An antibody Fv against the S4 domain of pseudouridine synthase A

A lone tryptophan sits in a loop of the S4 RNA-binding domain of Vibrio cholerae O1 ribosomal small subunit pseudouridine synthase A, with helical leucines and several charged residues nearby. Every structure and binding outcome here was computed, and nothing was measured.

Target: MRLDKFLCDALGTTRKEATQLLKSGEVTVDDVVQKSGAFKLKETSCVEWQGREITLHGPRYIMMHKP

Starting Fv: VH: EVQLVESGGGLVQPGGSLRLSCATSGFPISEYRSSWVRQAPGKGLVWIGEVSKKGTRRNYTPSLKDQFTISRDNAKNTLYLQMNSLRAEDTAVYYCTRINYLPRRPISSALDYWGQGTLVTVSS VL: DIQMTQSPSSLSASVGDRVTITCRASQDIFGVLNWYQQKPGKAPKLLIYYADKLQSGVPSRFSGSGSGTDFTFTISSLQPEDIATYYCQQRLGPRGTFGQGTKLEIK

Structure prediction before any mutation:
Amino acid sequence: MRLDKFLCDALGTTRKEATQLLKSGEVTVDDVVQKSGAFKLKETSCVEWQGREITLHGPRYIMMHKP
Amino acid sequence: EVQLVESGGGLVQPGGSLRLSCATSGFPISEYRSSWVRQAPGKGLVWIGEVSKKGTRRNYTPSLKDQFTISRDNAKNTLYLQMNSLRAEDTAVYYCTRINYLPRRPISSALDYWGQGTLVTVSS
Amino acid sequence: DIQMTQSPSSLSASVGDRVTITCRASQDIFGVLNWYQQKPGKAPKLLIYYADKLQSGVPSRFSGSGSGTDFTFTISSLQPEDIATYYCQQRLGPRGTFGQGTKLEIK
């Protein structure tokens, strides 16, 4: 899953907002700052925004997470 | 009914330590992030930090991160603020708060319930 | 950090007046701005979240508006019980900063 799509799904942002969050340098994947929305997440990736762990949650069809 | 009640404030000497508690009731504490905010007498509100739902992640105002530790015990419905190396400028009313967010836009959050606060006075 | 500039610092108005308080953020905060009321000797209370959403149990004379960097809090008809200090807070940035507050007094 692309990091920018993950932020949109998890935080309810627009794509423009997700891009702005990434450019701010406040998003990390596995403790590494990521600024690219195209970055591909693994199932085991830990995404944090401002030290807050960000996860997908909601109805099952929205949380289609493929192992 | 949602309640948060701080305790453990009082007079402490400079260099001392103090642990504040926040007893919660009326909501499932494990489903919410929580924060601490302080207010020096006659001054504005200053965010201290927050703790994740499970207590495994913490975020602090950078100038305070080596001095303060936020923690929680979900089984006891209690939040904590450990304060170390206290100085006169740490004199304030300390509030614990509940963080809530919009279900469809979780980036948007607010401090929707506050305790009454507990006064910490740092003076020799 | 995102700085919040709140104005005015204080104001005095009569019962029934329309009161307006503003906050300006140092950058776009995606509407993630809240308003709190703190009556003398009391804890703050959330009034408005996400710029313009009214918290449950808050009277309809309170409202918020704005987007981007500029936000407004309004009391449509001031009541005696509205004596308080009002704070805005952004929660987009890492440290959820507050404005410096606006002390509201009744003439």

H: and L: mark the heavy and light chains, each numbered sequentially, and unprefixed residues are the target's. Initially, H:I107 lay against L11, T13, L21 and W49, while H:R57, H:E50 and H:R105 formed salt bridges with E48, R52 and E17, respectively. A script made each candidate from the parent, the best design so far.

1. L:F30V sent computed binding sharply down. In CDR-L1, the phenylalanine had covered E17, Q20 and L21 on a target helix, and with valine no reliable pose emerged. The shorter side chain probably could not span that surface.

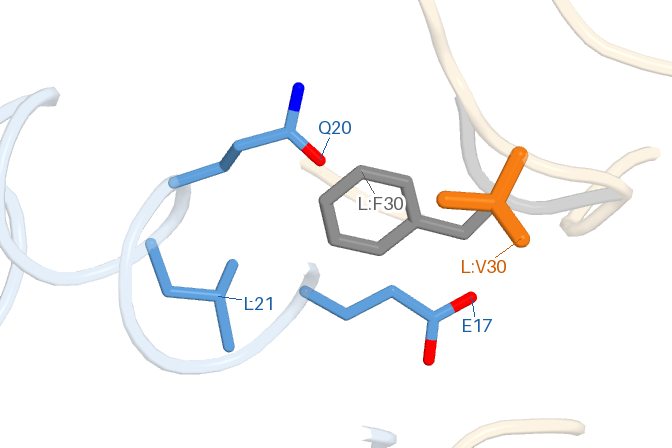
L:F30V overlaid on the parent's pose near E17, Q20 and L21, with the old side chain gray, the new one orange and target residues blue. Each close-up shows one of several predicted models, with close polar atoms joined by dashes; the text counts only contacts that most of the models share.

2. With H:R57K and H:I107W, the Fv was far less likely to bind, by the model. The CDR-H2 bridge to E48 and the CDR-H3 hydrophobic contact were altered together, and the complex could not be placed confidently. Tryptophan may have been too bulky, though neither edit was isolated.

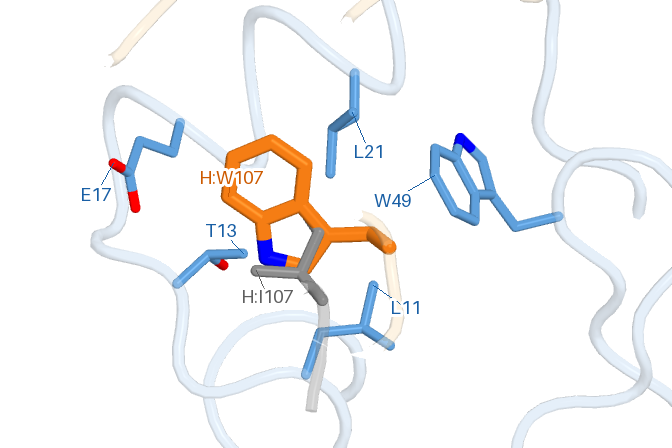
H:I107W beside L11, T13, L21 and W49.

3. H:Y101I, H:I107L, L:L92I and L:G93R brought a steep fall in computed binding. H:Y101 had no stable contact and L:G93 only grazed Q50, but H:I107 and L:L92 both rested on W49. Changing their branching may have spoiled the fit, but no dependable pose was available to check.

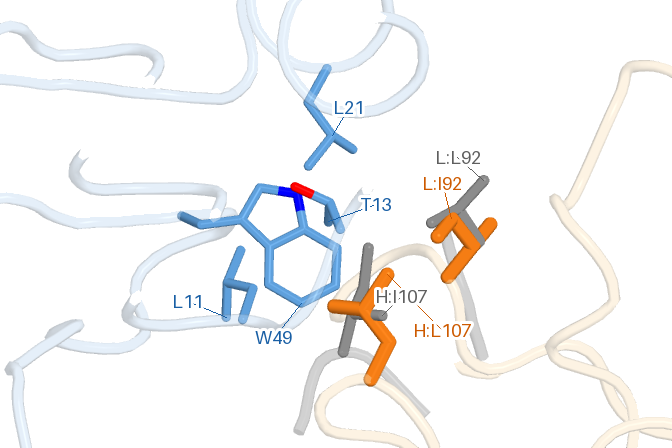
H:I107L and L:L92I on the parent's pose, near L11, L21 and W49.

4. H:R33Q, H:N59L, H:L102Y and H:R104S raised computed binding, and this candidate became the parent. In CDR-H1, an arginine uncomfortably near R52 became a glutamine hydrogen-bonded to the Q50 backbone. H:L59 gave up the asparagine's bond to that backbone, and neither H:Y102 nor H:S104 made steady contact.

The pose shifted, bringing H:R57 onto G51, H:Y101 onto R52 and the H:P106 backbone into a hydrogen bond with R52. The H:E50 and H:R105 salt bridges were lost. Relief of charge repulsion plausibly helped, but the four edits cannot be separated.

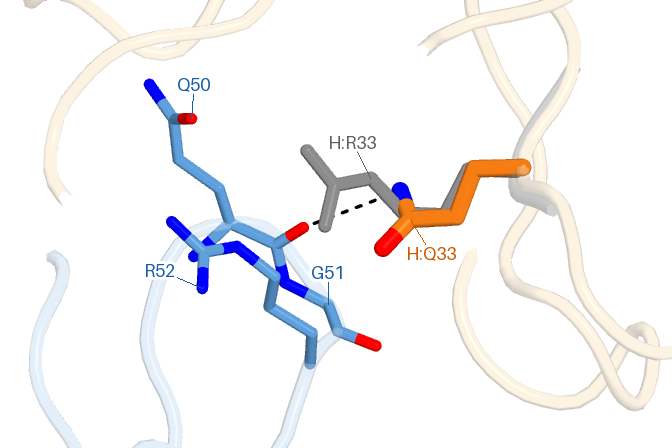
H:R33Q near Q50, G51 and R52, with the old binder laid onto the new pose.

5. L:P94T made the Fv more likely to bind, by the model, and was carried forward. This CDR-L3 proline had simply rested against E26, whereas threonine hydrogen-bonded to it through both backbone and side chain. Proline has neither an amide hydrogen nor a hydroxyl to offer a carboxylate, which probably explains the gain. H:L59 also settled onto Q50.

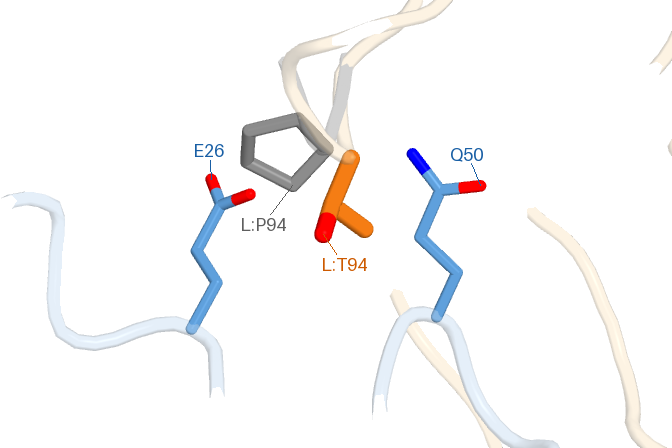
L:P94T beside E26 and Q50.

6. Computed binding dropped heavily with H:Y101H, L:F30L, L:R91P and L:G93L. Histidine added a hydrogen bond to R52, L:L30 traded Q20 for L21, and L:L93 only brushed Q50. Proline at L:91 lost the backbone hydrogen bond to Q50. That loss or the missing L:F30 ring may have outweighed the new contacts, which included L:L92 on W49.

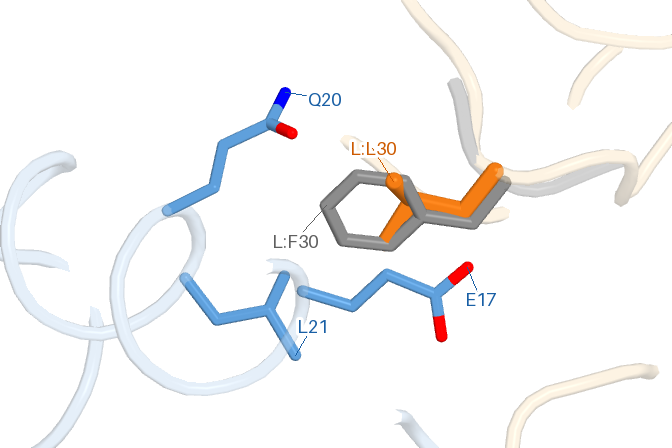
L:F30L against E17, Q20 and L21.

7. H:L59Q with L:R91V left the Fv much less likely to bind, by the model. The pose moved, and glutamine did not reproduce the leucine's packing on Q50, although L:V91 kept its backbone bond there. H:59 may prefer a nonpolar side chain, but removing the arginine could also have mattered.

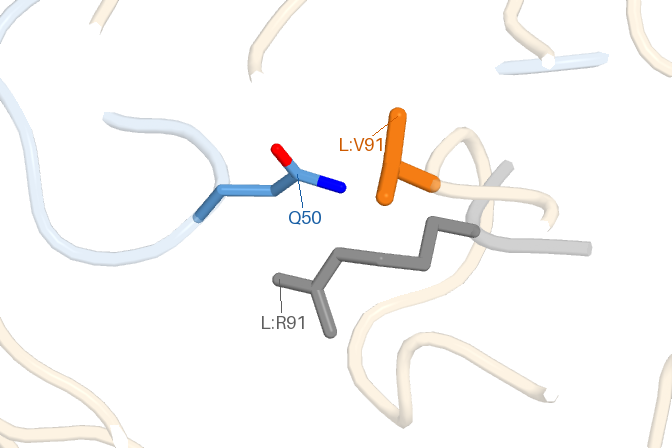
L:R91V beside Q50.

8. Under H:R57K, H:Y101V, L:L92F and L:G93D, computed binding went down. Lysine preserved the salt bridges to D31 and E48 but not the packing on G51, and valine still touched R52. L:F92 reached L21 but lost its backbone bond to Q50. L:D93 gained such a bond while placing a negative charge near E26, a likely cost.

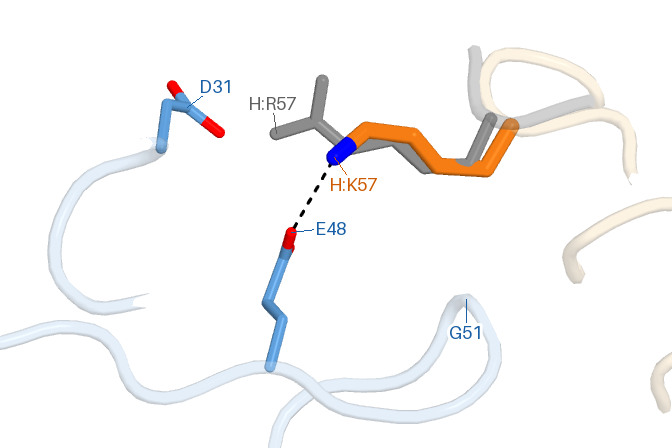
H:R57K with D31, E48 and G51.

9. H:Y101L, H:P106A, L:D28N and L:F30Q cut computed binding severely. The Fv adopted a different pose, with H:L101 on E53 instead of R52, and H:A106 on A10 instead of L11 and R52. Asparagine removed a negative charge near E17, but L:Q30 left E17 and Q20 and scarcely reached L11. Losing the proline and phenylalanine may have freed the Fv to move.

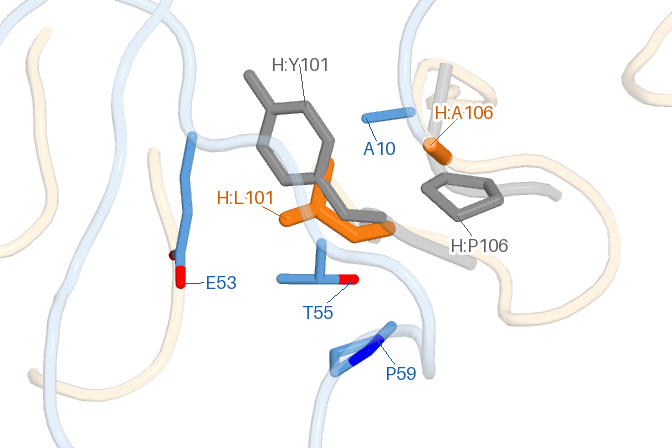
H:P106A and H:Y101L near A10, E53, T55 and P59, with the old binder laid onto the new pose.

10. L:D28F and L:F30D made binding far less likely, by the model. The swap moved the ring to where it only skimmed E17 and Q20, and put aspartate directly against E17. Poorer packing and charge repulsion probably combined.

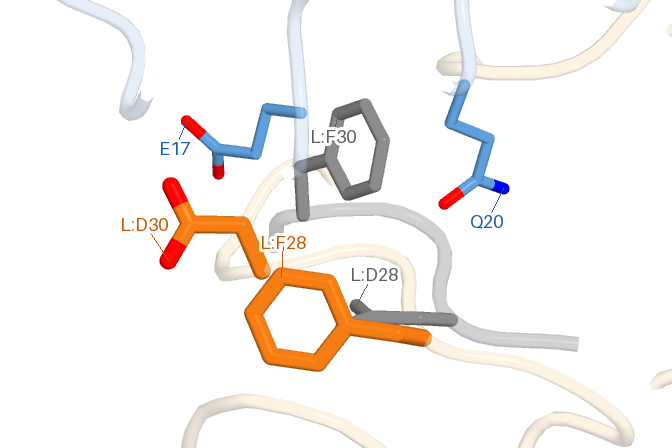
L:F30D and L:D28F beside E17 and Q20.

11. For H:I107Y, L:L92V, L:G93H and L:T94H, computed binding fell a long way. These positions had supplied packing on W49 and hydrogen bonds to Q50 and E26. The model found no convincing arrangement, so the cause could not be assigned.

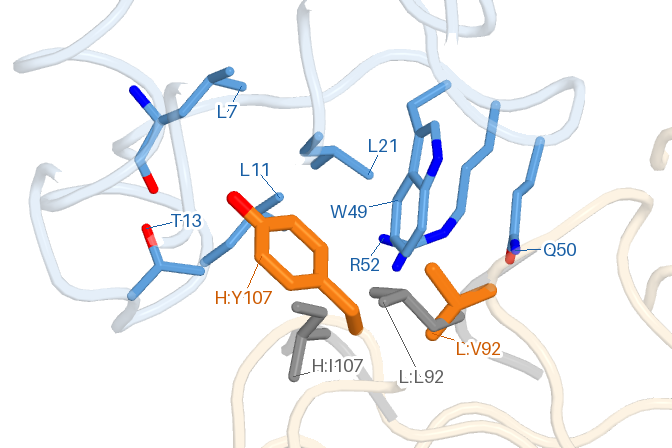
H:I107Y and L:L92V on the parent's pose, near L11, L21, W49 and Q50.

12. H:L59F and H:Y101L took computed binding up, giving a new parent. Phenylalanine extended the leucine's contact from Q50 to G51, and H:L101 packed on R52 as tyrosine had. A flat ring suits the exposed backbone of a glycine, although the gain belongs to the pair. Evidently H:Y101L, also present in candidate 9, was tolerable in this setting.

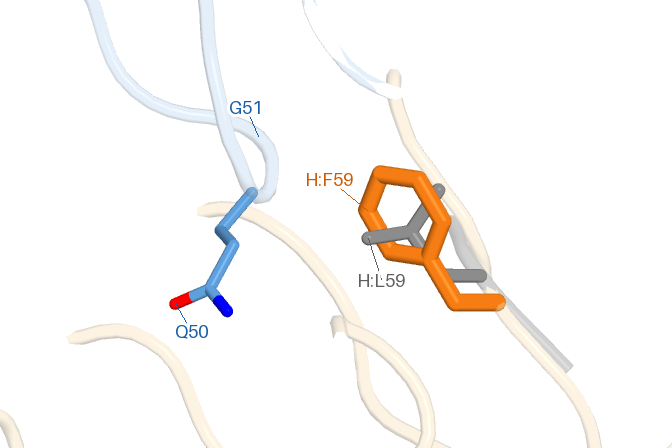
H:L59F against Q50 and G51.

13. With L:R91Y and L:G93P, the modelled likelihood of binding plunged. Both parent residues now hydrogen-bonded to Q50 through their backbones, and no trustworthy pose survived their replacement. Proline restricts the backbone and lacks an amide hydrogen, so it may have disrupted that arrangement.

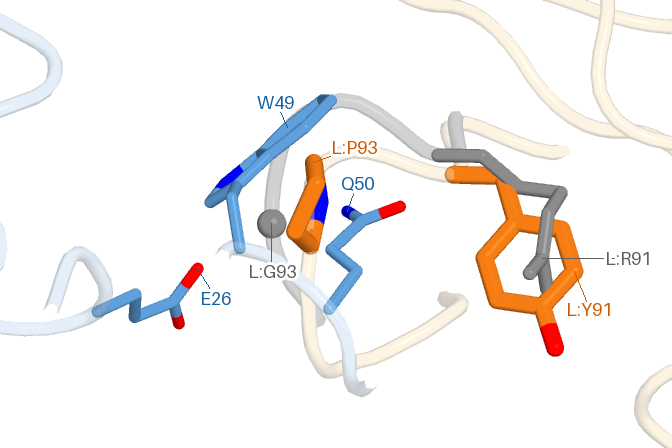
L:G93P and L:R91Y on the parent's pose, near E26, W49 and Q50.

14. H:S104Q left computed binding essentially unchanged, and the parent was retained. Neither side chain made lasting contact with the target, consistent with a CDR-H3 position that contributes little directly.

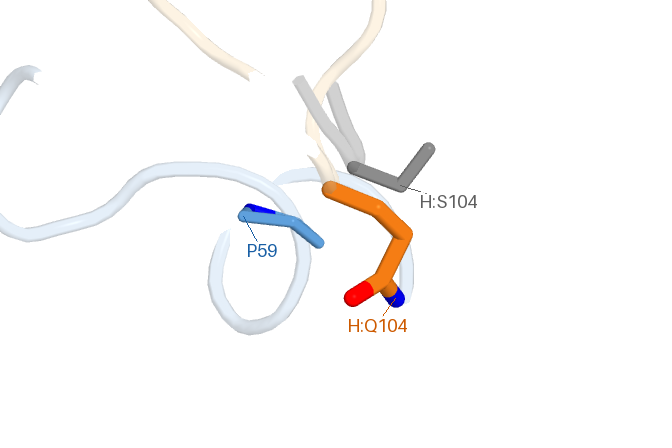
H:S104Q near P59.

15. H:P106V alone drove computed binding far down. Proline had packed on L11 and hydrogen-bonded to R52 through its backbone, whereas valine yielded no confident complex. Since valine is also hydrophobic, the ring's shape or its restraint of CDR-H3 probably mattered, which fits the earlier alanine result.

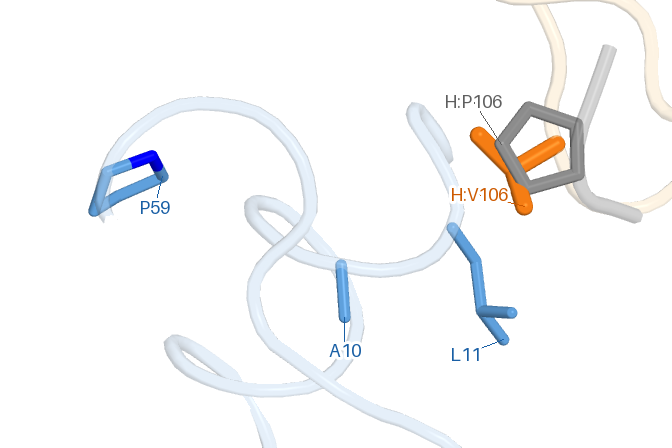
H:P106V with A10, L11 and P59.

16. After H:R57Q, H:S108R, L:F30L and L:R91K, the Fv was much less likely to bind, by the model. Neutral glutamine lost the bridges to D31 and E48, H:R108 found no partner, and L:L30 slid from E17 toward L21. In the shifted pose, L:91, H:Q33 and H:F59 all lost their contacts with Q50. New packing on L11, W49 and R52 apparently did not compensate.

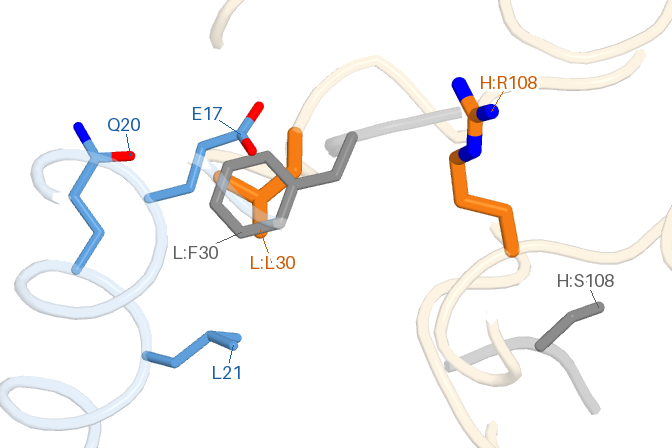
L:F30L and H:S108R, with E17, Q20 and L21.

17. H:I107M, H:S109Q, L:L92P and L:T94S produced a large drop in computed binding. H:S109 had hardly touched Q50, but the others had engaged W49, Q50 and E26, respectively. Serine retains a hydroxyl, so methionine's flexibility or proline's rigidity seems more suspect, though the pose was too uncertain to tell.

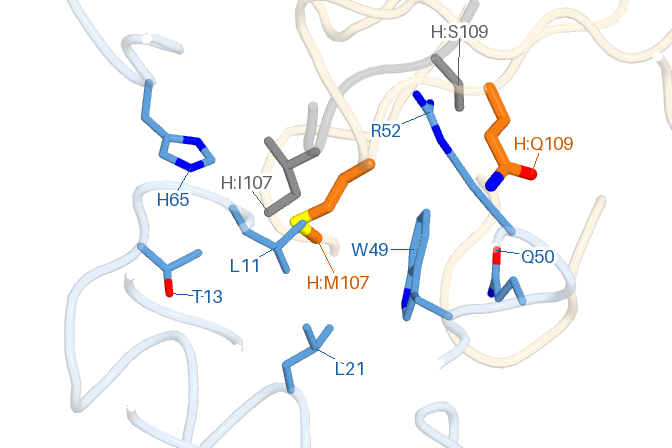
H:I107M and H:S109Q near L11, W49, Q50 and R52.

18. H:R57T, H:F59W, H:S104I and L:F30V lowered computed binding greatly. Threonine lost both salt bridges, tryptophan only grazed E26, Q50 and G51, and H:I104 stayed out of contact. L:V30 still packed on E17 and Q20. The shifted pose gained bridges from H:R105 to E17 and L:D28 to K16, but lost the L:L92 and L:G93 backbone bonds to Q50, probably a poor exchange.

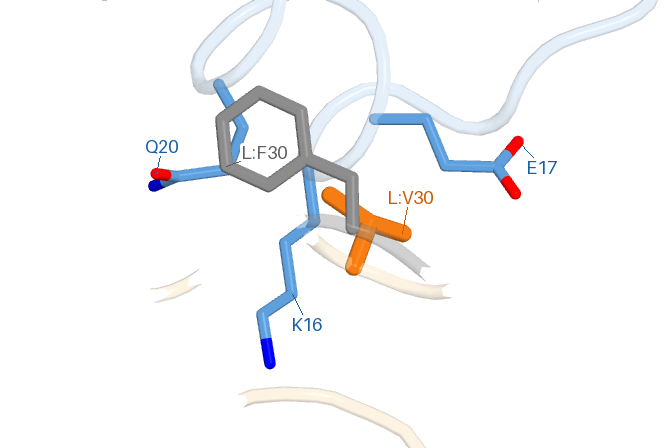
L:F30V near K16, E17 and Q20, with the old binder laid onto the new pose.

Candidate 12 was the best overall, with a confidently modelled interface and computed binding far above the start. It carried H:R33Q, H:N59F, H:Y101L, H:L102Y, H:R104S and L:P94T.

Final Fv: VH: EVQLVESGGGLVQPGGSLRLSCATSGFPISEYQSSWVRQAPGKGLVWIGEVSKKGTRRFYTPSLKDQFTISRDNAKNTLYLQMNSLRAEDTAVYYCTRINLYPSRPISSALDYWGQGTLVTVSS VL: DIQMTQSPSSLSASVGDRVTITCRASQDIFGVLNWYQQKPGKAPKLLIYYADKLQSGVPSRFSGSGSGTDFTFTISSLQPEDIATYYCQQRLGTRGTFGQGTKLEIK

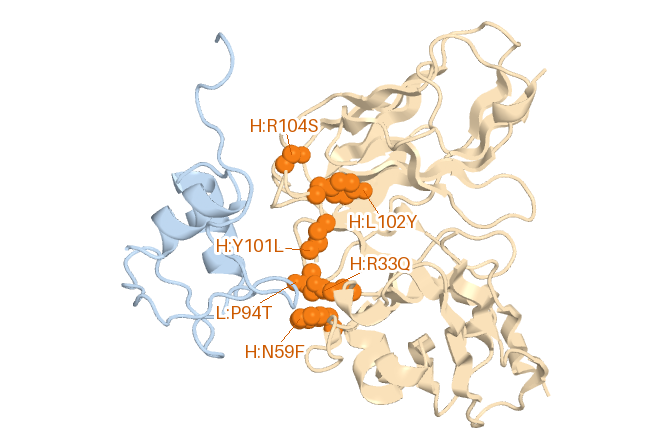
The final complex, with the target pale blue, the binder pale orange and side chains differing from the start as orange spheres.

The predictions favor a binder that grips the loop from E48 to R52. Q50 takes hydrogen bonds from H:Q33 and the backbone of L:91 to L:93. Around it, they favor phenylalanine at H:59 over Q50 and G51, arginine at H:57 for D31 and E48, leucine at H:101 against R52, and isoleucine at H:107 on W49. These preferences all come from combined edits.

Single edits give firmer support to a hydrogen-bond donor such as threonine at L:94 for E26, proline at H:106 against L11, and phenylalanine at L:30 across E17 and Q20. H:104 accepted either serine or glutamine. The predictions argue against shrinking L:F30, putting proline at L:91 to L:93, adding like charges beside R52, E26 or E17, and trading the Q50 network for peripheral salt bridges.